Mutating a minibinder against a DUF3211 domain-containing protein

The surface this binder covers is a largely hydrophobic patch on a DUF3211 domain-containing protein from Sulfolobaceae. A phenylalanine-rich helix lies beside strands and loops that offer valine, methionine and exposed backbone, with arginine and lysine adding positive charge. The binder has 72 residues and meets the patch mainly through its third and fourth helices. All structures and binding outcomes here are computed predictions, not measurements.

Target sequence: MLVEKDVRISHEWNAIIEILSDPYFTLPRLFPPIKKVNRNGESFECEGKFVGMRFTMRGNIYRSTDLITFIFSLRAGGGLGNGKLMINSESEVLKLIFSYEGWMNRFSKTFFMSKWFDNFAKNLNEEIRLERIRRKI

Starting binder sequence: MIKEAVKKFTPEEKEIFEEFLRDNNLEDYKDLEEEEAAARIFNAGEKVSDEKMEKVLGKLMTLLAKLEEAEQ

Co-folded model of the target and the binder:
């Protein structure tokens, strides 16, 4: 699948890159089935449950001047998956670009992805504001 | 969780779901562990058109997701 979402943002990129490149912040907020995140440097692992089925993820985080990329593999009892989330800065707009193939691709695309991305985008400015206060940035 | 979600179906939605279960020999899903039941039901659902998948499993998927969010 491929999902694209634009978000008008009221925060500066230095704050955005610091907060949104953090898998503890971004991944469970964008993907509610992700229940636990562990980070080690530029690597991360997740555990989650999707409609009654457990899964794990393993991935890496890449950052450049105007781009954050999460790349991951997913393992569940019923199969494997691969995904990539890109967060690109373009003026006062963040572009969210997500690609995924494998386990539960059709179900997540058909029933959840649009809603997950819409909810994440709707709440993002306020969630970043609160996180900036918490981090004093 | 599946049983709890199905309680919220209309009679028509239940009949559609039960026909799907019969066609896939999953009528006894209530006797399975929840994760195994979900895996078998959704694996069978992968084999149908998007329209049929939505018609048969759409409400189930939405209700299961809500129940899992409430567990947190």
């Amino acid at each position: 699948m491929l999902v694209e979402k634009d978000v008008r943002i009221s925060h500066e990129w230095n704050a955005i890159i610091e907060i949104l490149s953090d898998p503890y912040f971004t991944l469970p907020r964008l993907f509610p089935p992700i229940k636990k995140v562990n980070r080690n440097g530029e690597s991360f692992e997740c555990e989650g449950k999707f409609v009654g089925m457990r899964f794990t993820m393993r991935g890496n985080i890449y950052r450049s001047t105007d781009l954050i990329t999460f790349i991951f593999s997913l393992r569940a009892g019923g199969g494997l998956g691969n995904g990539k989330l890109m967060i690109n800065s373009e003026s006062e707009v963040l572009k969210l670009i997500f690609s995924y193939e494998g386990w539960m691709n059709r179900f997540s695309k058909t029933f959840f992805m649009s809603k997950w991305f819409d909810n994440f985008a709707k709440n993002l400015n306020e969630e970043i504001r609160l996180e900036r206060i918490r981090r004093k940035i | 969780m599946i049983k709890e979600a199905v309680k919220k179906f209309t009679p028509e939605e239940k009949e559609i779901f039960e026909e799907f279960l019969r066609d896939n020999n999953l009528e006894d899903y209530k006797d399975l562990e929840e994760e195994e039941a979900a895996a078998r039901i959704f694996n069978a659902g992968e084999k149908v058109s998007d329209e049929k998948m939505e018609k048969v499993l759409g409400k189930l998927m939405t209700l299961l997701a809500k129940l899992e969010e409430a567990e947190q």

Each candidate is made from the current lead and compared with it, beginning with the starting binder. Mutations always refer to the binder.

Candidate 1. D50A changes a loop aspartate that forms a salt bridge with target Arg106, and E68D shortens a helix 4 glutamate that hydrogen-bonds to the backbone of target Val51 and Gly52. Given both, the binder is predicted to bind worse. Asp68 keeps those bonds and binder Glu71 pairs with target Lys49, but Ala50 only grazes Arg106. Either mutation could be responsible, and neither is kept.

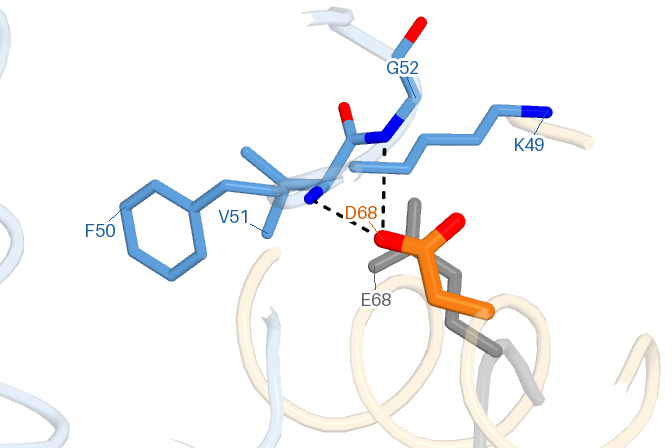
E68D near target Lys49 to Gly52, with the old side chain gray, the new one orange and target residues blue. Dashes in these pictures mark polar contacts in a single prediction; the discussion ignores those that don't recur across predictions.

Candidate 2. G58V adds a side chain in helix 4, where glycine just brushes target Phe111. Engagement with the target is expected to remain steady. Val58 rests on target Phe107, while binder Glu54 replaces Asp50 as the partner of target Arg106 and some packing is lost elsewhere. Gains and losses may cancel, and the current lead stays.

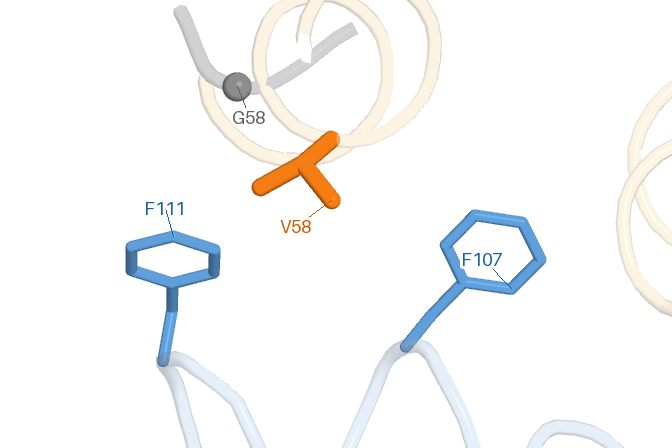
G58V beside target Phe107 and Phe111.

Candidate 3. S49E puts an acid in the loop between helices 3 and 4, where serine lightly touches target Arg106. The prediction for this variant is weaker binding. Glu49 finds no lasting partner, and the binder sits differently on the target. Serine may help shape the loop, and it is retained.

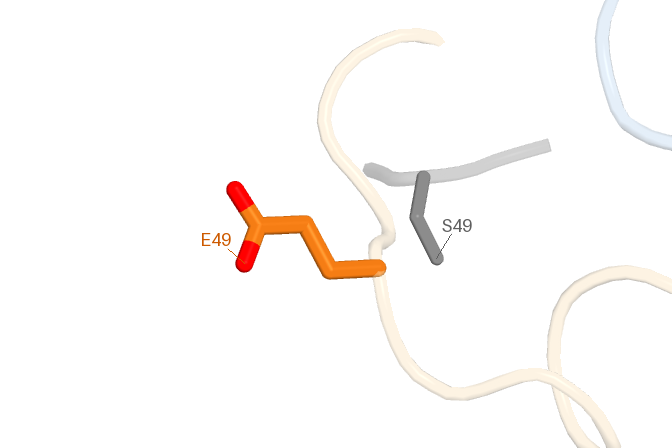
S49E, with the old binder laid onto the new pose.

Candidate 4. E35Y and E46M replace two helix 3 glutamates. Glu35 contacts target Met53 and both the charge and backbone of Arg54, while Glu46 contacts target Arg106 and Phe107. The modelled grip is loosened. Tyr35 lies against target Gly52 to Arg54 and Met46 against Phe107, but the polar bonds at both positions vanish and the binder shifts. Those bonds may help align helix 3, and the pair is dropped.

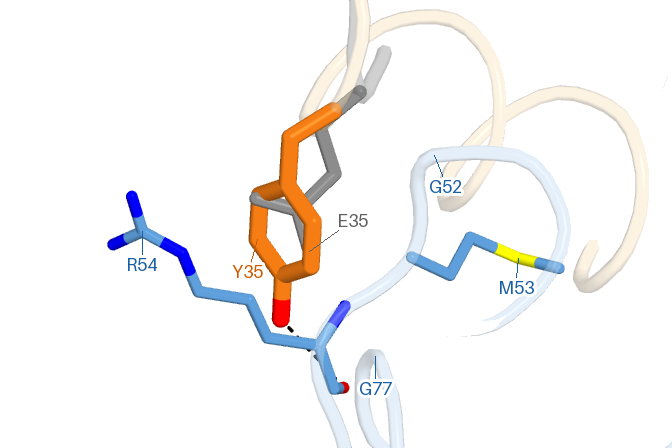
E35Y beside target Gly52, Met53 and Arg54.

Candidate 5. T62I changes a helix 4 threonine with no consistent target contact. With this mutation, the binder is expected to bind better. Ile62 only skims target Phe111 and Phe112, while binder Ala39 gains packing on target Met53 and some contacts with target Arg106 and Phe107 lapse. A nonpolar side chain plausibly suits this aromatic edge better than a hydroxyl. This becomes the current lead.

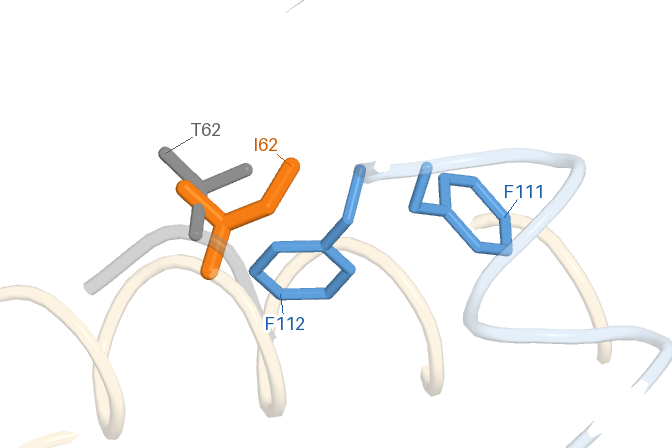
T62I beside target Phe111 and Phe112.

Candidate 6. M61Y and A65F put two rings on helix 4. Met61 nestles among target Phe50, Val51, Met104, Phe107 and Phe112, and Ala65 meets Phe112. Predicted engagement fades sharply. Tyr61 retains only Phe107, and although Phe65 reaches target Phe50, Phe112 and Trp116, binder Glu46 loses bonds to the target backbone. Flexible methionine may fit where a rigid ring cannot, though the mutations are not tested separately. Both are discarded.

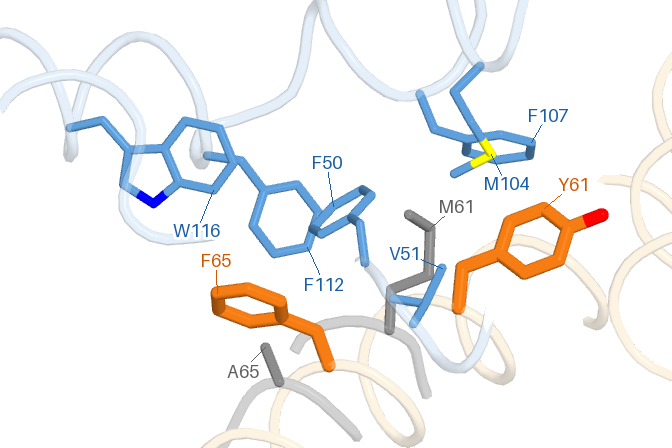
M61Y and A65F among target Phe50, Val51, Met104, Phe107, Phe112 and Trp116.

Candidate 7. In helix 3, E35R reverses the charge facing target Arg54, and N43F enlarges an asparagine that grazes target Gly78 and Trp103. Here the prediction is far worse binding. The binder cannot be placed reliably, so there are no new contacts to read. Repulsion between the arginines is plausible, but Phe43 could also contribute. The current lead stands.

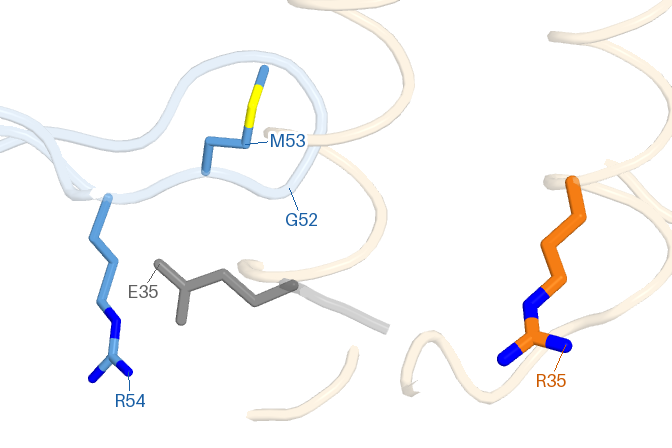
E35R laid onto the earlier design's pose, near target Gly52, Met53 and Arg54.

Candidate 8. Helix 4 is altered by L57I and L64F, whose leucines rest on target Phe107 and Val51, respectively. The predicted grip tightens. Ile57 keeps Phe107, and Phe64 covers target Gly52 as well as Val51. Binder Asn43 gains a hydrogen bond to target Trp103, though some packing on target Met53 is lost. A flat ring may suit the exposed glycine, but the credit belongs to the pair, and both join the current lead.

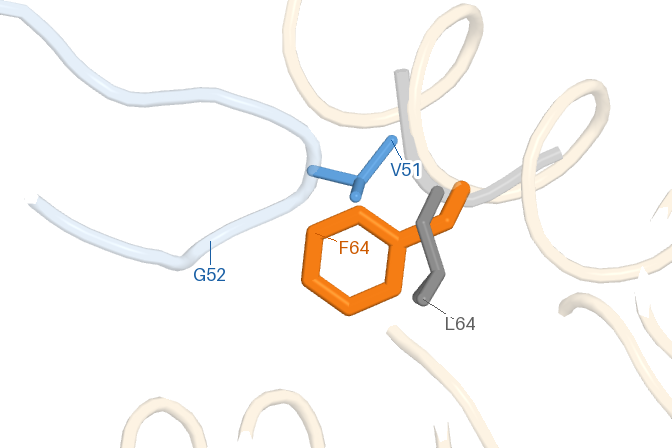
L64F beside target Val51 and Gly52.

Candidate 9. N43D and E46F change helix 3, where Asn43 bonds to target Trp103 and Glu46 holds target Met104 to Phe107 through packing and backbone hydrogen bonds. Given these mutations, the binder is predicted to bind far worse. No dependable arrangement of the complex emerges. Glutamate may cap the start of the target helix by accepting bonds from its backbone amides, which phenylalanine cannot do, although Asp43 may share the blame. Neither is kept.

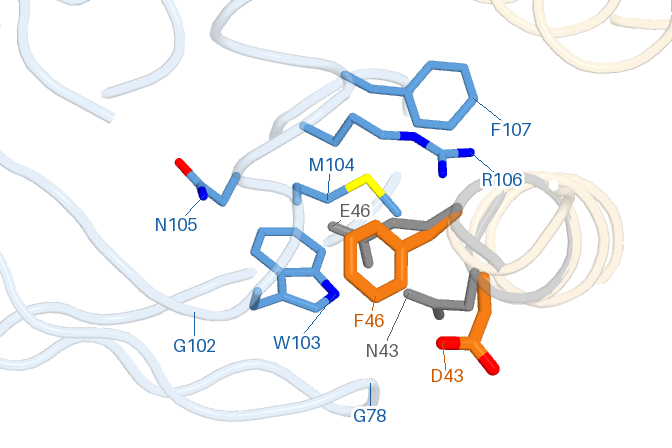
E46F and N43D laid onto the earlier design's pose, near target Gly78 and Trp103 to Phe107.

Candidate 10. E54F replaces a helix 4 glutamate that forms a salt bridge with target Arg106 and leans on Phe107. Engagement is expected to intensify. Phe54 lies against target Arg106, Phe107, Thr110 and Phe111. Covering this aromatic surface seems to be worth more than an ion pair that must compete with water. The mutation is carried into the current lead.

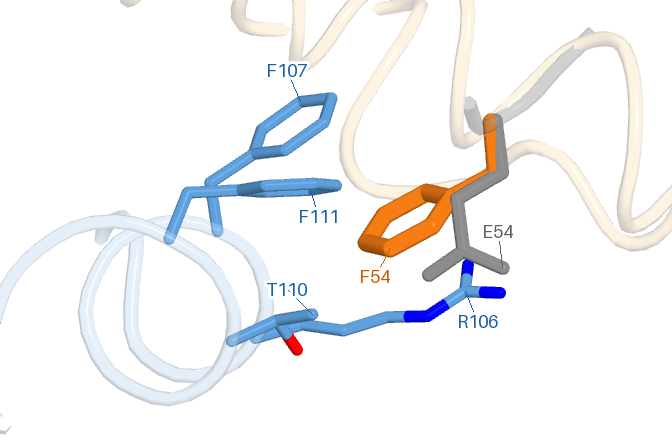
E54F among target Arg106, Phe107, Thr110 and Phe111.

Candidate 11. E35Q removes the charge from the helix 3 glutamate paired with target Arg54. The upshot is about the same predicted binding. Gln35 gives up the salt bridge and merely brushes target Lys49 and Gly52, which suggests that the bridge is dispensable when a similar polar residue takes over. The current lead keeps Glu35.

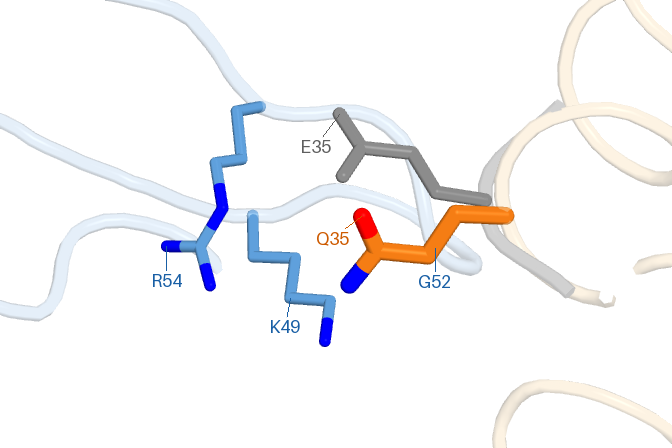
E35Q near target Lys49, Gly52 and Arg54.

Candidate 12. E35L swaps that same partner of target Arg54 for a branched hydrocarbon. The modelled grip is greatly loosened, and the binder has no reliable placement. Since glutamine is tolerated, lost charge alone is an unlikely cause, and this position probably needs polarity. Leucine is not adopted.

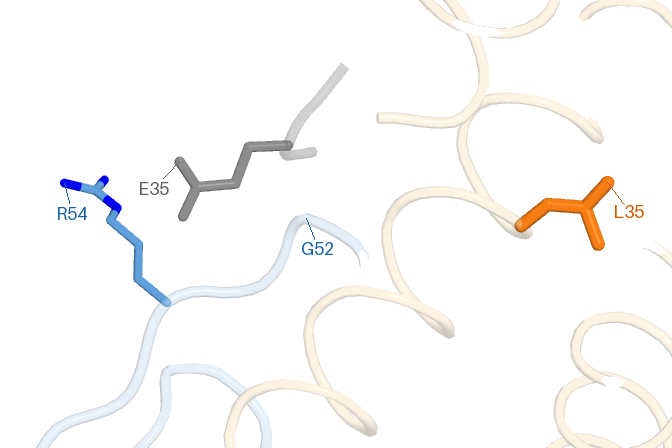
E35L laid onto the earlier design's pose, near target Gly52 and Arg54.

Candidate 13. G58W places tryptophan in helix 4, where glycine skims target Phe107 and Phe111. With it, the binder is expected to bind worse. Trp58 meets target Phe107 and Thr110 and bonds to the Phe107 backbone, but binder Phe54 loses Thr110 and Phe111. Valine is tolerated here in the starting binder, so the trouble may be a large ring competing with Phe54. Glycine stays.

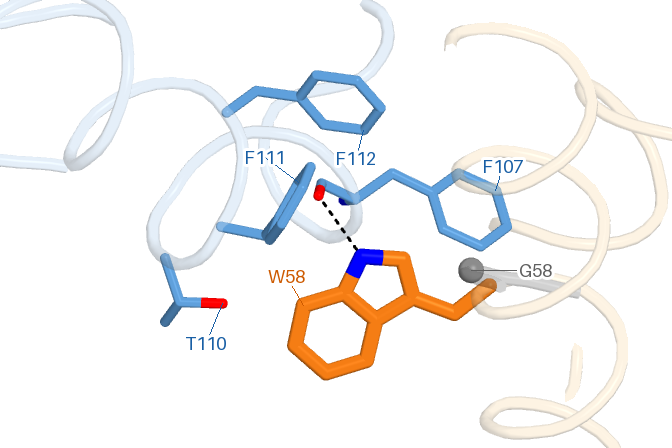
G58W near target Phe107, Thr110, Phe111 and Phe112.

Candidate 14. N43I replaces the asparagine that bonds to target Trp103 and rests on Met104, while G58V again fills the space by target Phe107 and Phe111. Modelled engagement falls steeply. Ile43 contacts only target Gly78. Val58 meets target Phe107 and Thr110, and binder Phe54 loses Phe111. The earlier neutral G58V result points toward Ile43, but it predates Phe54, so crowding may matter too. Both are dropped.

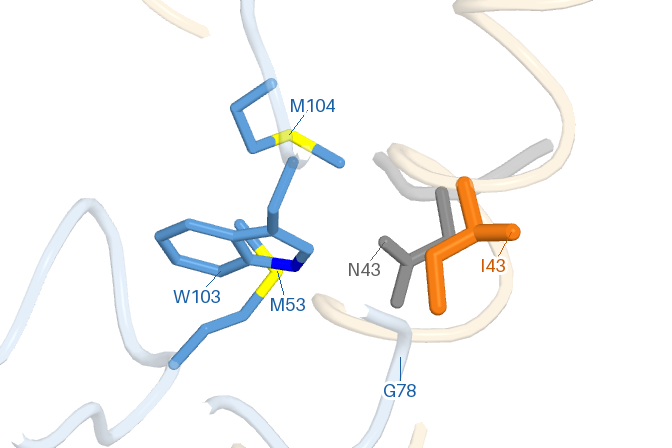
N43I near target Met53, Gly78, Trp103 and Met104.

Candidate 15. N43W puts a large ring in place of the asparagine bonded to target Trp103, and I57L restores the original leucine against target Phe107. The prediction comes out about the same. Trp43 grazes target Gly78 and Met104, Leu57 keeps Phe107, and binder Phe42 gains packing on Met104 and Phe107. The Trp103 bond thus appears replaceable, perhaps offset by that packing. The current lead is unchanged.

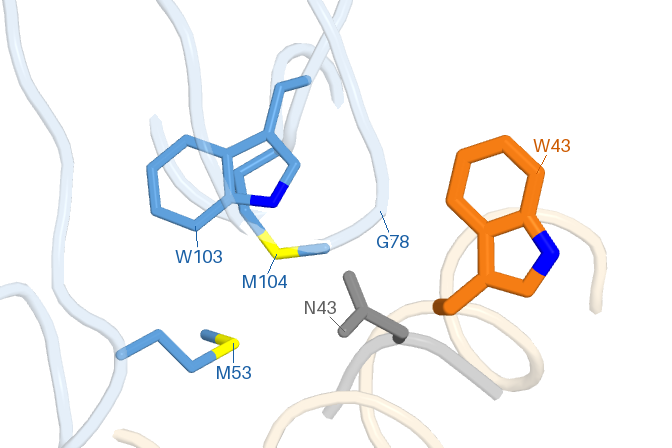
N43W near target Met53, Gly78, Trp103 and Met104.

Candidate 16. A65E alters a helix 4 alanine in faint contact with target Val51 and Phe112. The computed grip stays as it was. Glu65 lies on Phe112 and forms a salt bridge with target Lys115, while binder Glu68 loses its bond to the backbone of target Gly52. The trade may be even, and alanine is retained.

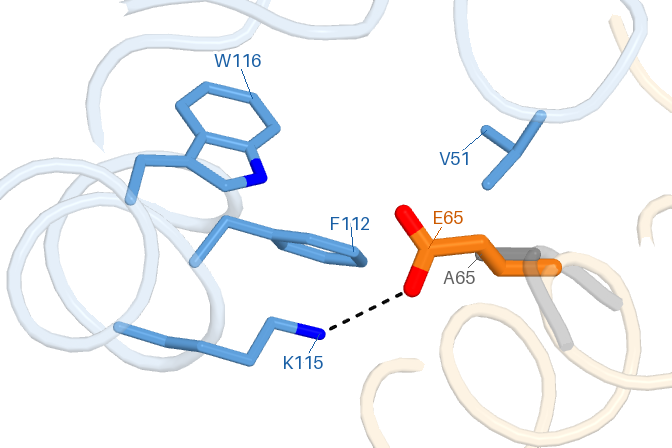
A65E near target Val51, Phe112, Lys115 and Trp116.

Candidate 17. E46D shortens the glutamate bonded to the backbone of target Asn105, Arg106 and Phe107, and I62Y replaces the isoleucine resting on target Phe111. Given both, the binder is predicted to bind worse. Of those bonds, Asp46 keeps only the one to Phe107, and Tyr62 just grazes target Phe112. Shorter reach and poorer packing could each contribute, and neither mutation is kept.

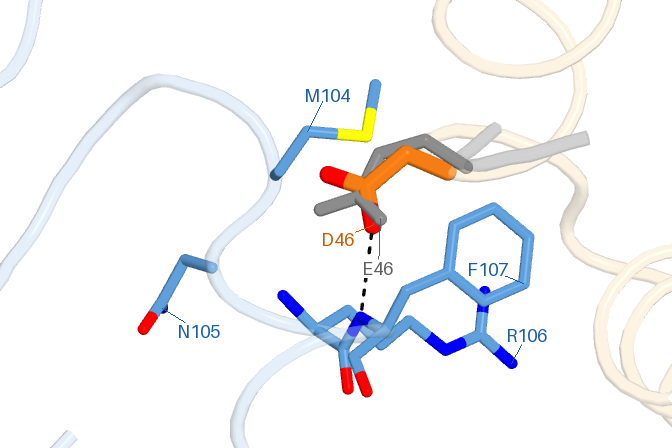
E46D beside target Met104, Asn105, Arg106 and Phe107.

The best design is candidate 10, which carries E54F, L57I, T62I and L64F. It is predicted to bind far better than the starting binder, and its interface is modelled with confidence.

Final binder sequence: MIKEAVKKFTPEEKEIFEEFLRDNNLEDYKDLEEEEAAARIFNAGEKVSDEKMFKVIGKLMILFAKLEEAEQ

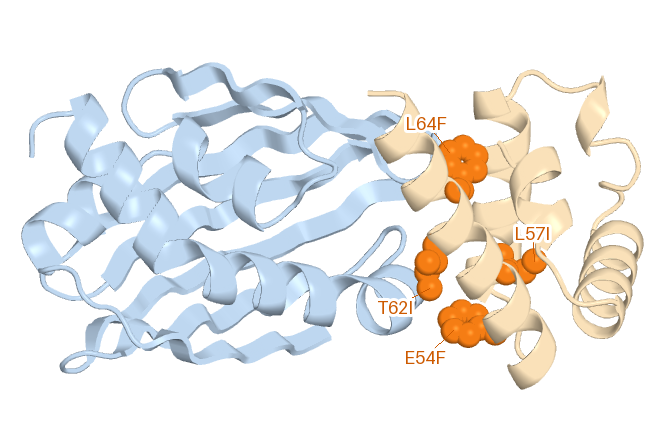
The final complex, with the target pale blue, the binder pale orange and side chains that differ from the start as orange spheres.

Against this target, the predictions favor a well-fitted hydrophobic face on binder helix 4. Phe54 and Ile62, each supported by a single mutation, cover the target's aromatic helix, and flexible Met61 reaches from that helix to target Phe50 and Val51. Ile57 and Phe64 are favored as a pair, with Glu68 bonding to the backbone of target Gly52.

On binder helix 3, Ala39 and Phe42 cover target Met53, and the predictions favor polar residues on either side. Position 35 accepts glutamate or glutamine. Position 46 appears to want glutamate, long enough to bond across the start of the target helix, although it is only ever changed alongside another position. Asparagine suits position 43 without seeming essential.

The predictions argue against leucine at binder position 35, glutamate at 49 and tryptophan at 58, and against rings at 61 and 65 together. Overall, they favor hydrophobic fit and bonds to the target backbone over additional salt bridges or bulk that displaces a well-placed neighbor.